# Side-chain swaps in a minibinder against a cupin domain protein

The target is (S)-ureidoglycine aminohydrolase cupin domain-containing protein.

Target sequence: MSETPSDADESPSVRALANPTEIDIDDLDDWGPVPDMIEGESHTAGTVIYKGPDGESESGIWTCTPGYWECTVERDEFCHFLEGSATYTHEDGAVTEIEPGTIATFPAGWTGTCRVHETVRKVYMCR

Starting binder: QLSPEEEEELRQSREFRKERRERLKRYLEDAKARLRELRAQGGVSELTIERAEDYIAWLERQQ

The two are predicted to dock like this:
Amino acid sequence: MSETPSDADESPSVRALANPTEIDIDDLDDWGPVPDMIEGESHTAGTVIYKGPDGESESGIWTCTPGYWECTVERDEFCHFLEGSATYTHEDGAVTEIEPGTIATFPAGWTGTCRVHETVRKVYMCR
Amino acid sequence: QLSPEEEEELRQSREFRKERRERLKRYLEDAKARLRELRAQGGVSELTIERAEDYIAWLERQQ
């Protein structure tokens, strides 16, 4: 019995991650600093749970430490913030405050800034 | 033709862009070193490697 694909190709398995707030930040992959910092230095970490064909969609966990940075959201993105606090300010001035429990969606092309006040952790899906 | 305030704004803008270029170059060097380390470890998931490669690609586009 080999690991070769079956005729019905193995159906996509459910990809699940229990208790995302209980994963130690040090056990997440180091994703490096935010490149476009305005003030301070924000460090990111996370894990990718799913990546679609050709990388066109992605879901996972993301964390970001305090700092103030320029933010461009290139794909529509759903976010459920589980920890921390931040302020997103659109280039036209509209403000979105983030706290634990916030669900936010950002349309592709959203451009502005993010100020992280307390390390945030979110579950996200972009496409 | 520029006022002293306008000249100061231009100087600050040039300094900001210079600092950004230097920072992004350092981040790129660090990211490449980190990717080499990840590849050398063995057993690191493909998704972790791909994410690191995507970050490097983004930094390279900013150079």

No binder here has been made or tested; all structures and outcomes are computed predictions.

## Trial 1

Lysine goes in place of Gln62, a helix 3 residue with no steady target contact. The predicted verdict for binding is a large improvement, and this variant becomes the parent for further swaps. Lys62 rests against target Pro35 and Asp36 and forms a salt bridge with the latter, which probably explains the gain. Binder Arg23 shifts its hydrogen bond from the backbone of target Pro35 to that of Met37.

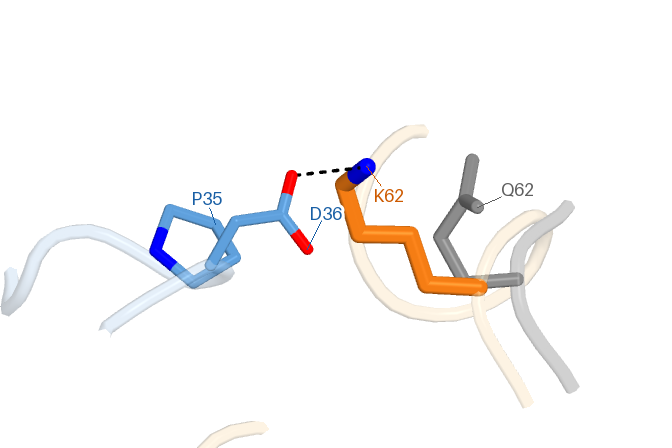
Lysine (orange) in place of Gln62 (gray), with target Pro35 and Asp36 (blue). Throughout, dashed lines are the polar contacts of just the one model drawn; the text goes by what most predictions agree on, which may be fewer bonds.

## Trial 2

Proline goes in place of Leu59, which touches target Pro35 from helix 3. Predicted binding gets much weaker, and the parent stays. No reliable bound arrangement emerges. Proline lacks the backbone amide hydrogen a helix needs, so it may distort this segment.

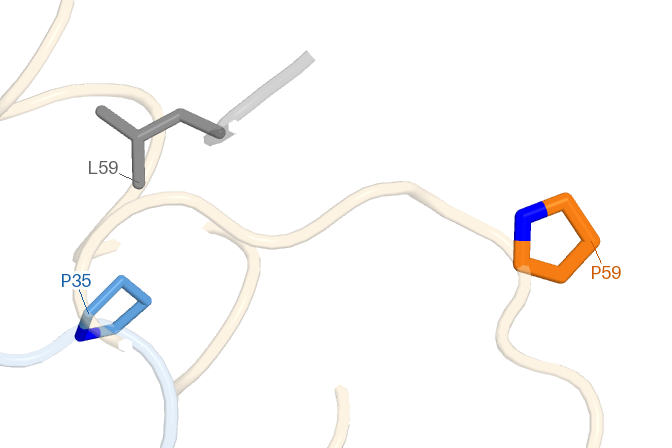
Proline in place of Leu59, overlaid on the parent's pose, with target Pro35.

## Trial 3

Leucine goes in place of Arg11, in helix 1, which has no lasting target contact. The binder's modelled hold is essentially unchanged, and the swap is set aside. Leu11 finds no steady partner either.

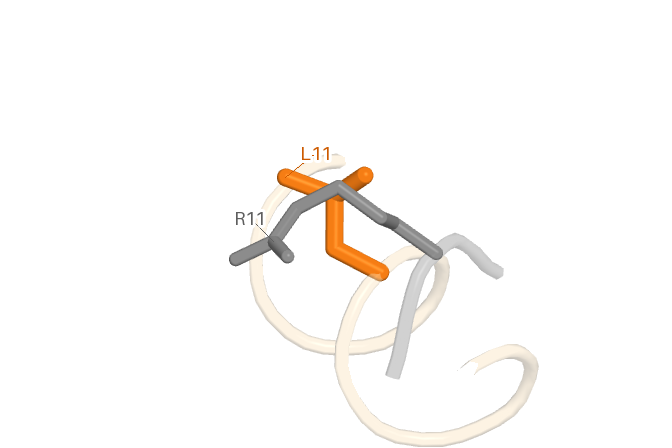
Leucine in place of Arg11, with no target residue close enough to draw.

## Trial 4

Lysine goes in place of Arg51, which lies against target Trp31 from helix 3. The predicted interface is about equal to that of the parent, which stays. Lys51 touches target Trp31 and Val48 and pairs with Glu58, suggesting that either long, positive side chain suits this site.

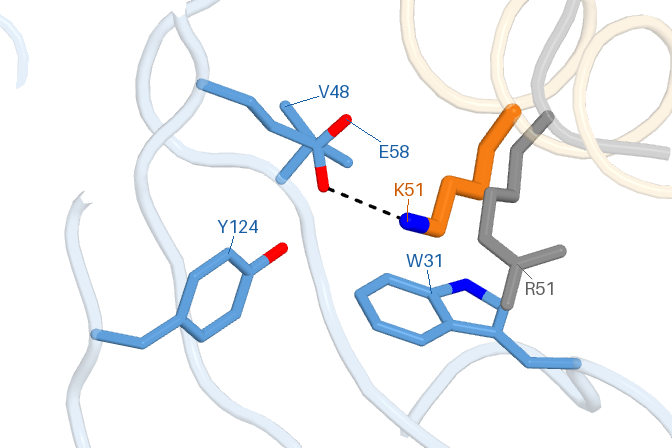
Lysine in place of Arg51, with target Trp31, Val48, Glu58 and Tyr124.

## Trial 5

Phenylalanine goes in place of Leu24, a helix 2 contact of target Pro35. The variant is predicted to underperform the parent badly and is dropped. Phe24 still meets that proline, but binder Arg26 and Tyr27 lose contacts with target Glu41, and binder Asp54 nears the like-charged target Glu58. The larger ring may push the interface out of register.

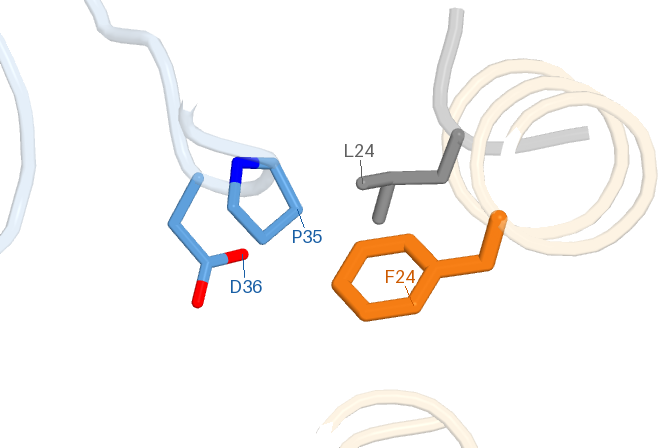
Phenylalanine in place of Leu24, with target Pro35 and Asp36.

## Trial 6

Glutamine goes in place of Glu50, which forms a salt bridge from helix 3 to target Lys51. The computed verdict is no real change, so the parent stands. Gln50 only grazes the lysine, suggesting that this bridge is dispensable.

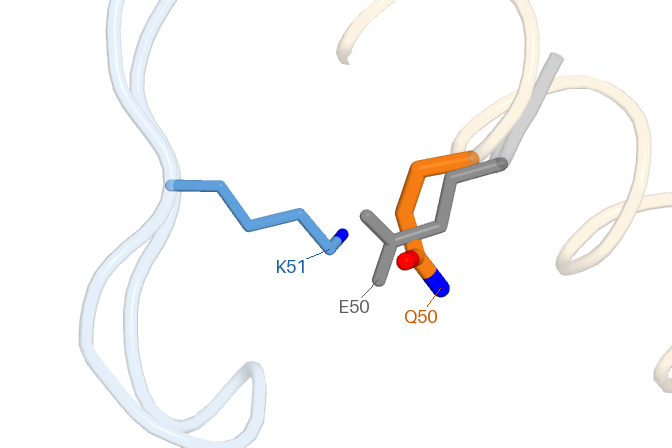
Glutamine in place of Glu50, with target Lys51.

## Trial 7

Histidine goes in place of Arg20 (helix 2), methionine in place of Leu47 and tyrosine in place of Trp58 (both helix 3). Arg20 pairs with target Asp36, Leu47 touches target Val48 and Lys51, and Trp58 touches target Pro35. Predicted binding gets neither clearly stronger nor weaker, and none is kept. His20 loses the salt bridge, Met47 retains target Val48, and Tyr58 adds a hydrogen bond to target Asp36. Gains and losses may cancel.

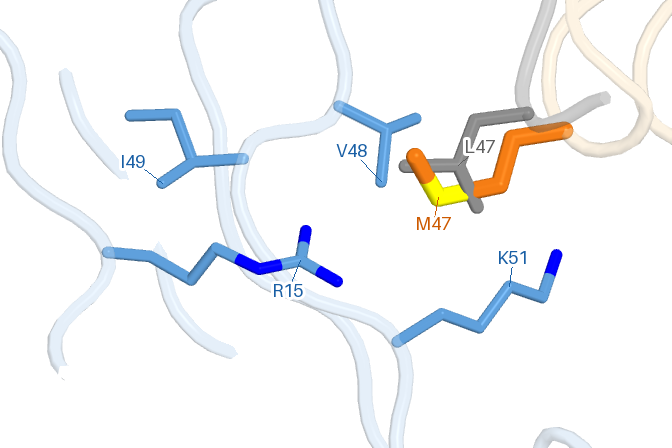
Methionine in place of Leu47, with target Arg15, Val48, Ile49 and Lys51.

## Trial 8

Histidine goes in place of Phe16 (helix 2), and glutamate in place of both Tyr55 and Lys62 (helix 3). Phe16 brushes target Met37 and Ile38, and Lys62 pairs with target Asp36. Tyr55 covers target Gly32, Pro33 and Pro35, hydrogen-bonding to the Pro33 backbone. The modelled hold is far weaker, and the parent stays. No dependable pose results. Lost aromatic packing and repulsion from target Asp36 are plausible causes, but no swap is isolated.

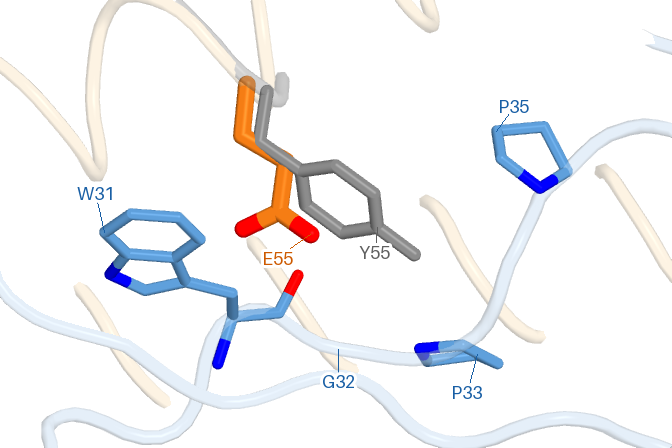
Glutamate in place of Tyr55, overlaid on the parent's pose, with target Trp31, Gly32, Pro33 and Pro35.

## Trial 9

Helix 1 receives arginine in place of Glu7 and leucine in place of Arg11; neither old residue steadily touches the target. The predicted interface is better than the parent's, and both swaps carry forward. Neither new residue shows a steady contact that would explain this. Since Leu11 alone is neutral, Arg7 seems to matter, alone or in combination.

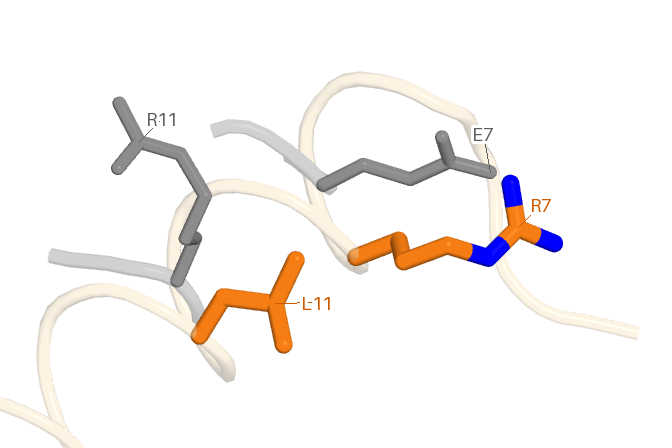
Arginine in place of Glu7 and leucine in place of Arg11, with no target residue in drawing range.

## Trial 10

Helix 3 receives glutamine in place of Leu47 and methionine in place of Arg51. Both old residues touch target Val48, and the arginine also meets target Trp31. The variant is predicted to fall far short of the parent and is discarded. Those contacts persist, but binder Tyr27 loses its hydrogen bond to target Glu41. Added polarity at binder position 47 or lost charge at 51 could be responsible.

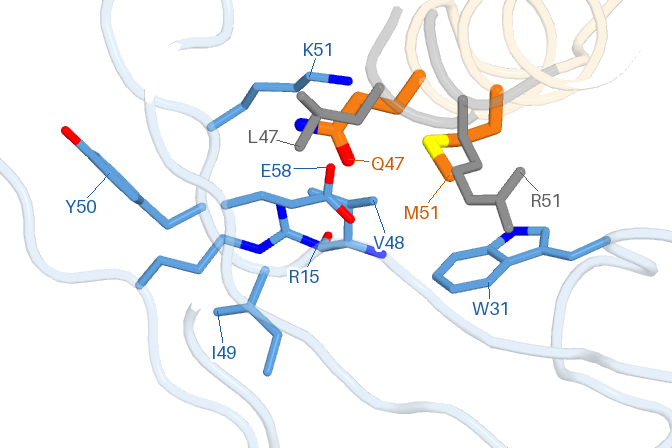
Glutamine in place of Leu47 and methionine in place of Arg51, with target residues including Trp31, Val48 and Glu58.

## Trial 11

Arginine goes in place of Trp58, which leans on target Pro35 from helix 3. The expected verdict for binding is little change, and the parent stays. Arg58 keeps the contact, so an aromatic ring appears unnecessary here.

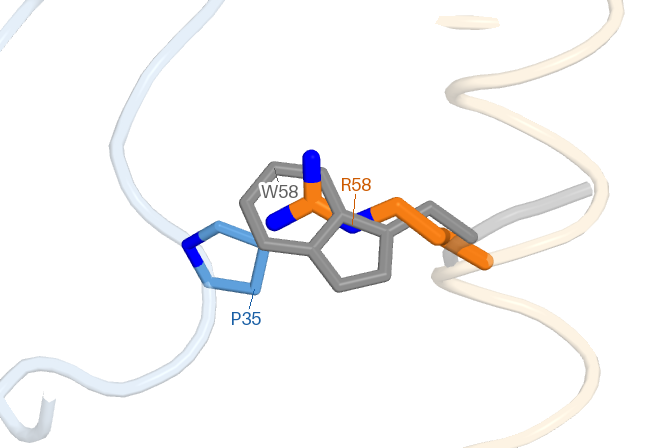
Arginine in place of Trp58, with target Pro35.

## Trial 12

Alanine goes in place of Glu37, a helix 2 residue without steady target contact, and arginine in place of Trp58, beside target Pro35. Predicted binding stays about level, and neither is kept. Ala37 finds no partner, while Arg58 meets the proline. Binder Arg34 gains a hydrogen bond to the backbone of target Asp30, apparently worth little.

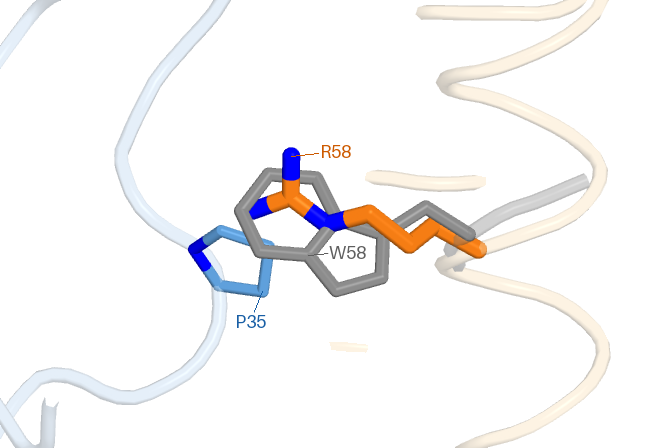
Arginine in place of Trp58, shown with target Pro35.

## Trial 13

Lysine goes in place of Tyr27 (helix 2) and glutamate in place of Leu47 (helix 3). Tyr27 lies on target Pro33 and Pro35 and hydrogen-bonds to target Glu41; Leu47 touches target Val48. The computed hold is much weaker, and both swaps are dropped. The binder cannot be placed with confidence. Each swap puts charge against a nonpolar surface, so either could contribute.

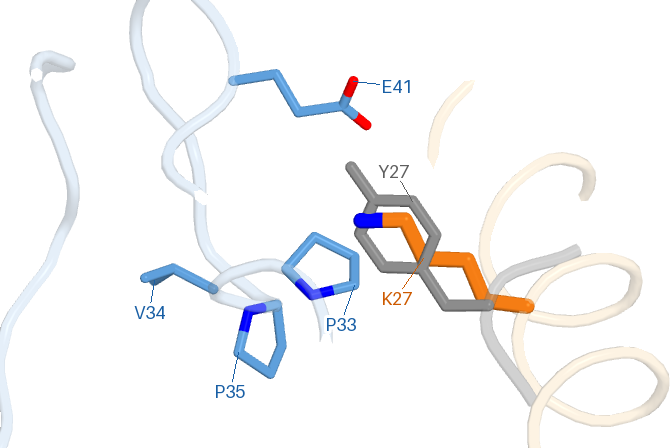
Lysine in place of Tyr27, overlaid on the parent's pose, with target Pro33, Val34, Pro35 and Glu41.

## Trial 14

Alanine alone goes in place of Glu37, which has no steady target partner. The modelled interface roughly equals that of the parent, which remains. Ala37 makes no lasting contact, and the bond from binder Arg34 to target Asp30 recurs without evident benefit.

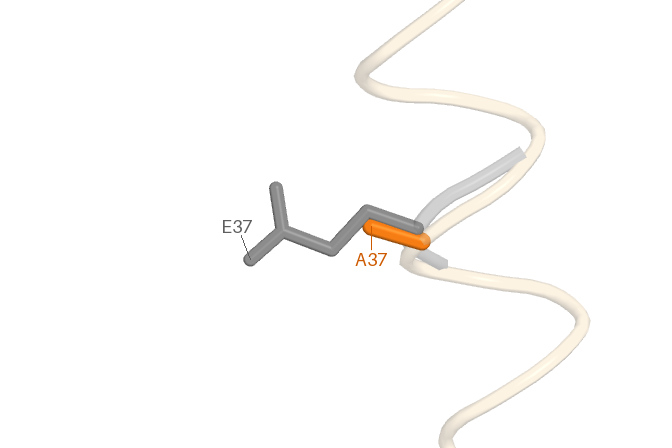
Alanine in place of Glu37, with no target residue near enough to show.

## Trial 15

Arginine goes in place of Tyr27, the helix 2 partner of target Pro33, Pro35 and Glu41. The variant is predicted to underperform the parent by a wide margin and is dropped. No convincing pose emerges. Although arginine could pair with the glutamate, it probably cannot replace an aromatic ring lying against prolines.

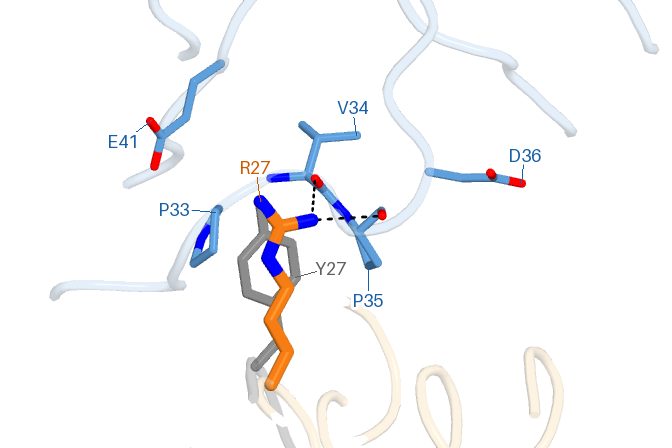
Arginine in place of Tyr27, with target Pro33 through Asp36 and Glu41.

## Trial 16

Proline goes in place of Arg14 (helix 2), arginine in place of Trp58 and isoleucine in place of Arg61 (both helix 3). Arg14 has no steady target contact, Trp58 touches target Pro35, and Arg61 grazes target Glu74. The predicted verdict is improvement, and all three enter the parent. None of the new residues steadily touches the target, so contacts leave the gain unexplained. Arg58 alone is neutral, which points to the other swaps or the combination.

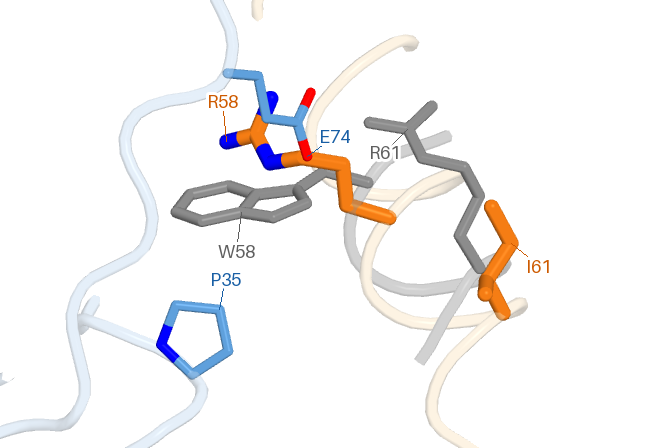
Arginine in place of Trp58 and isoleucine in place of Arg61, with target Pro35 and Glu74.

## Trial 17

Arginine goes in place of Lys62, which touches target Pro35 and pairs with target Asp36. Expected binding is about the same, so lysine stays. Arg62 reproduces both contacts, suggesting that either positive side chain serves.

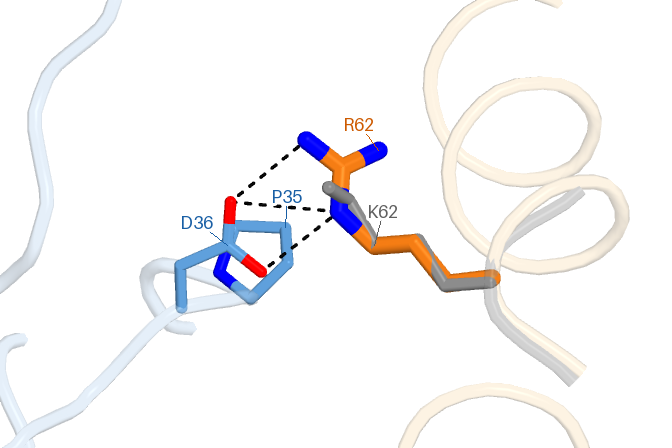
Arginine in place of Lys62, with target Pro35 and Asp36.

## Trial 18

Alanine goes in place of Arg20, which pairs with target Asp36, and lysine in place of Arg51, which contacts target Trp31 and Glu58. The predicted hold is far weaker, and the parent stays. No reliable complex results. The lysine swap is neutral in an earlier parent, so suspicion falls on Ala20. Trial 7 tolerates losing the same Arg20 bridge, perhaps because histidine retains some bulk or Tyr58 compensates.

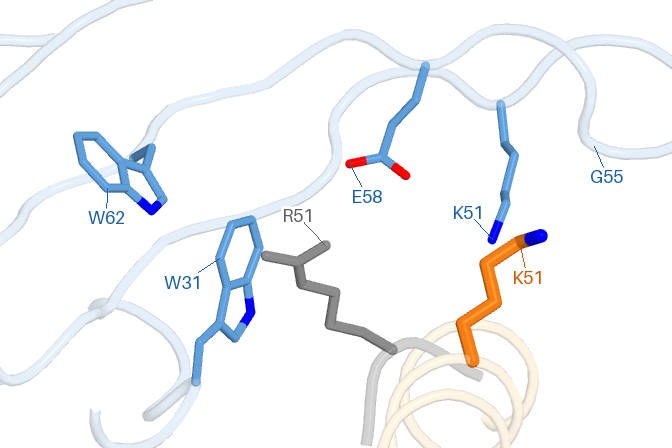
Lysine in place of Arg51, overlaid on the parent's pose, with target residues including Trp31 and Glu58.

## Trial 19

Arginine goes in place of Leu24, which sits against target Pro35 from helix 2. The computed interface is much worse than the parent's, and leucine stays. Arg24 leaves the proline to pair with target Asp36, while binder Arg20 moves its salt bridge to target Glu70. The new pairings apparently cannot replace leucine's nonpolar fit.

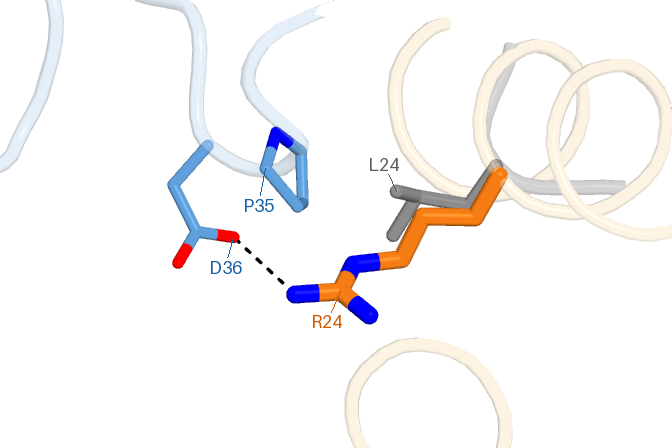
Arginine in place of Leu24, with target Pro35 and Asp36.

## Best design

The trial 16 variant is best overall and is predicted to bind far better than the start. It carries Arg7, Leu11, Pro14, Arg58, Ile61 and Lys62. In its final model, Arg7 touches target Ile38 and Thr113, and Leu11 touches target Glu70, although these contacts are not steady in trial 9.

Final binder: QLSPEEREELLQSPEFRKERRERLKRYLEDAKARLRELRAQGGVSELTIERAEDYIARLEIKQ

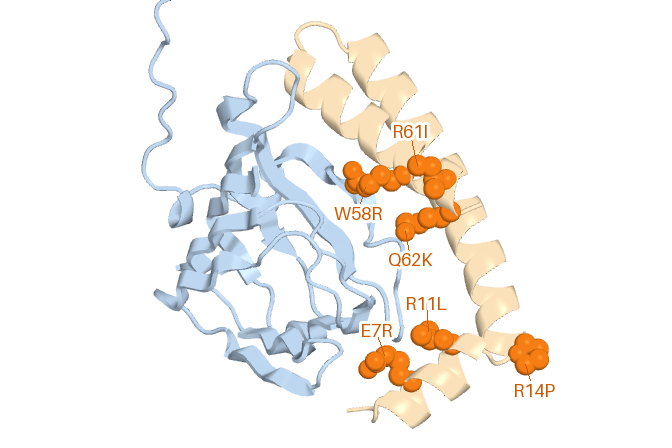
The final complex, with the target pale blue, the binder pale orange and side chains that differ from the start as orange spheres.

## What the target wants

The predictions favor close nonpolar packing around target Pro33 and Pro35, supplied by binder Leu24, Tyr27, Tyr55 and Leu59, although Tyr55 is never varied alone. They also favor positive charge near target Asp36: lysine or arginine at binder position 62, and probably arginine at 20. Near target Trp31, Val48 and Glu58, they appear to prefer a nonpolar residue at binder position 47 and a long, positive one at 51. Binder positions 37, 50 and 58 tolerate the swaps tried.

In the binder, the predictions argue against phenylalanine or arginine at 24, a positive residue replacing Tyr27, and proline at 59. Less certainly, because the evidence comes from combined swaps, they also disfavor glutamate at 47, 55 or 62 and alanine at 20.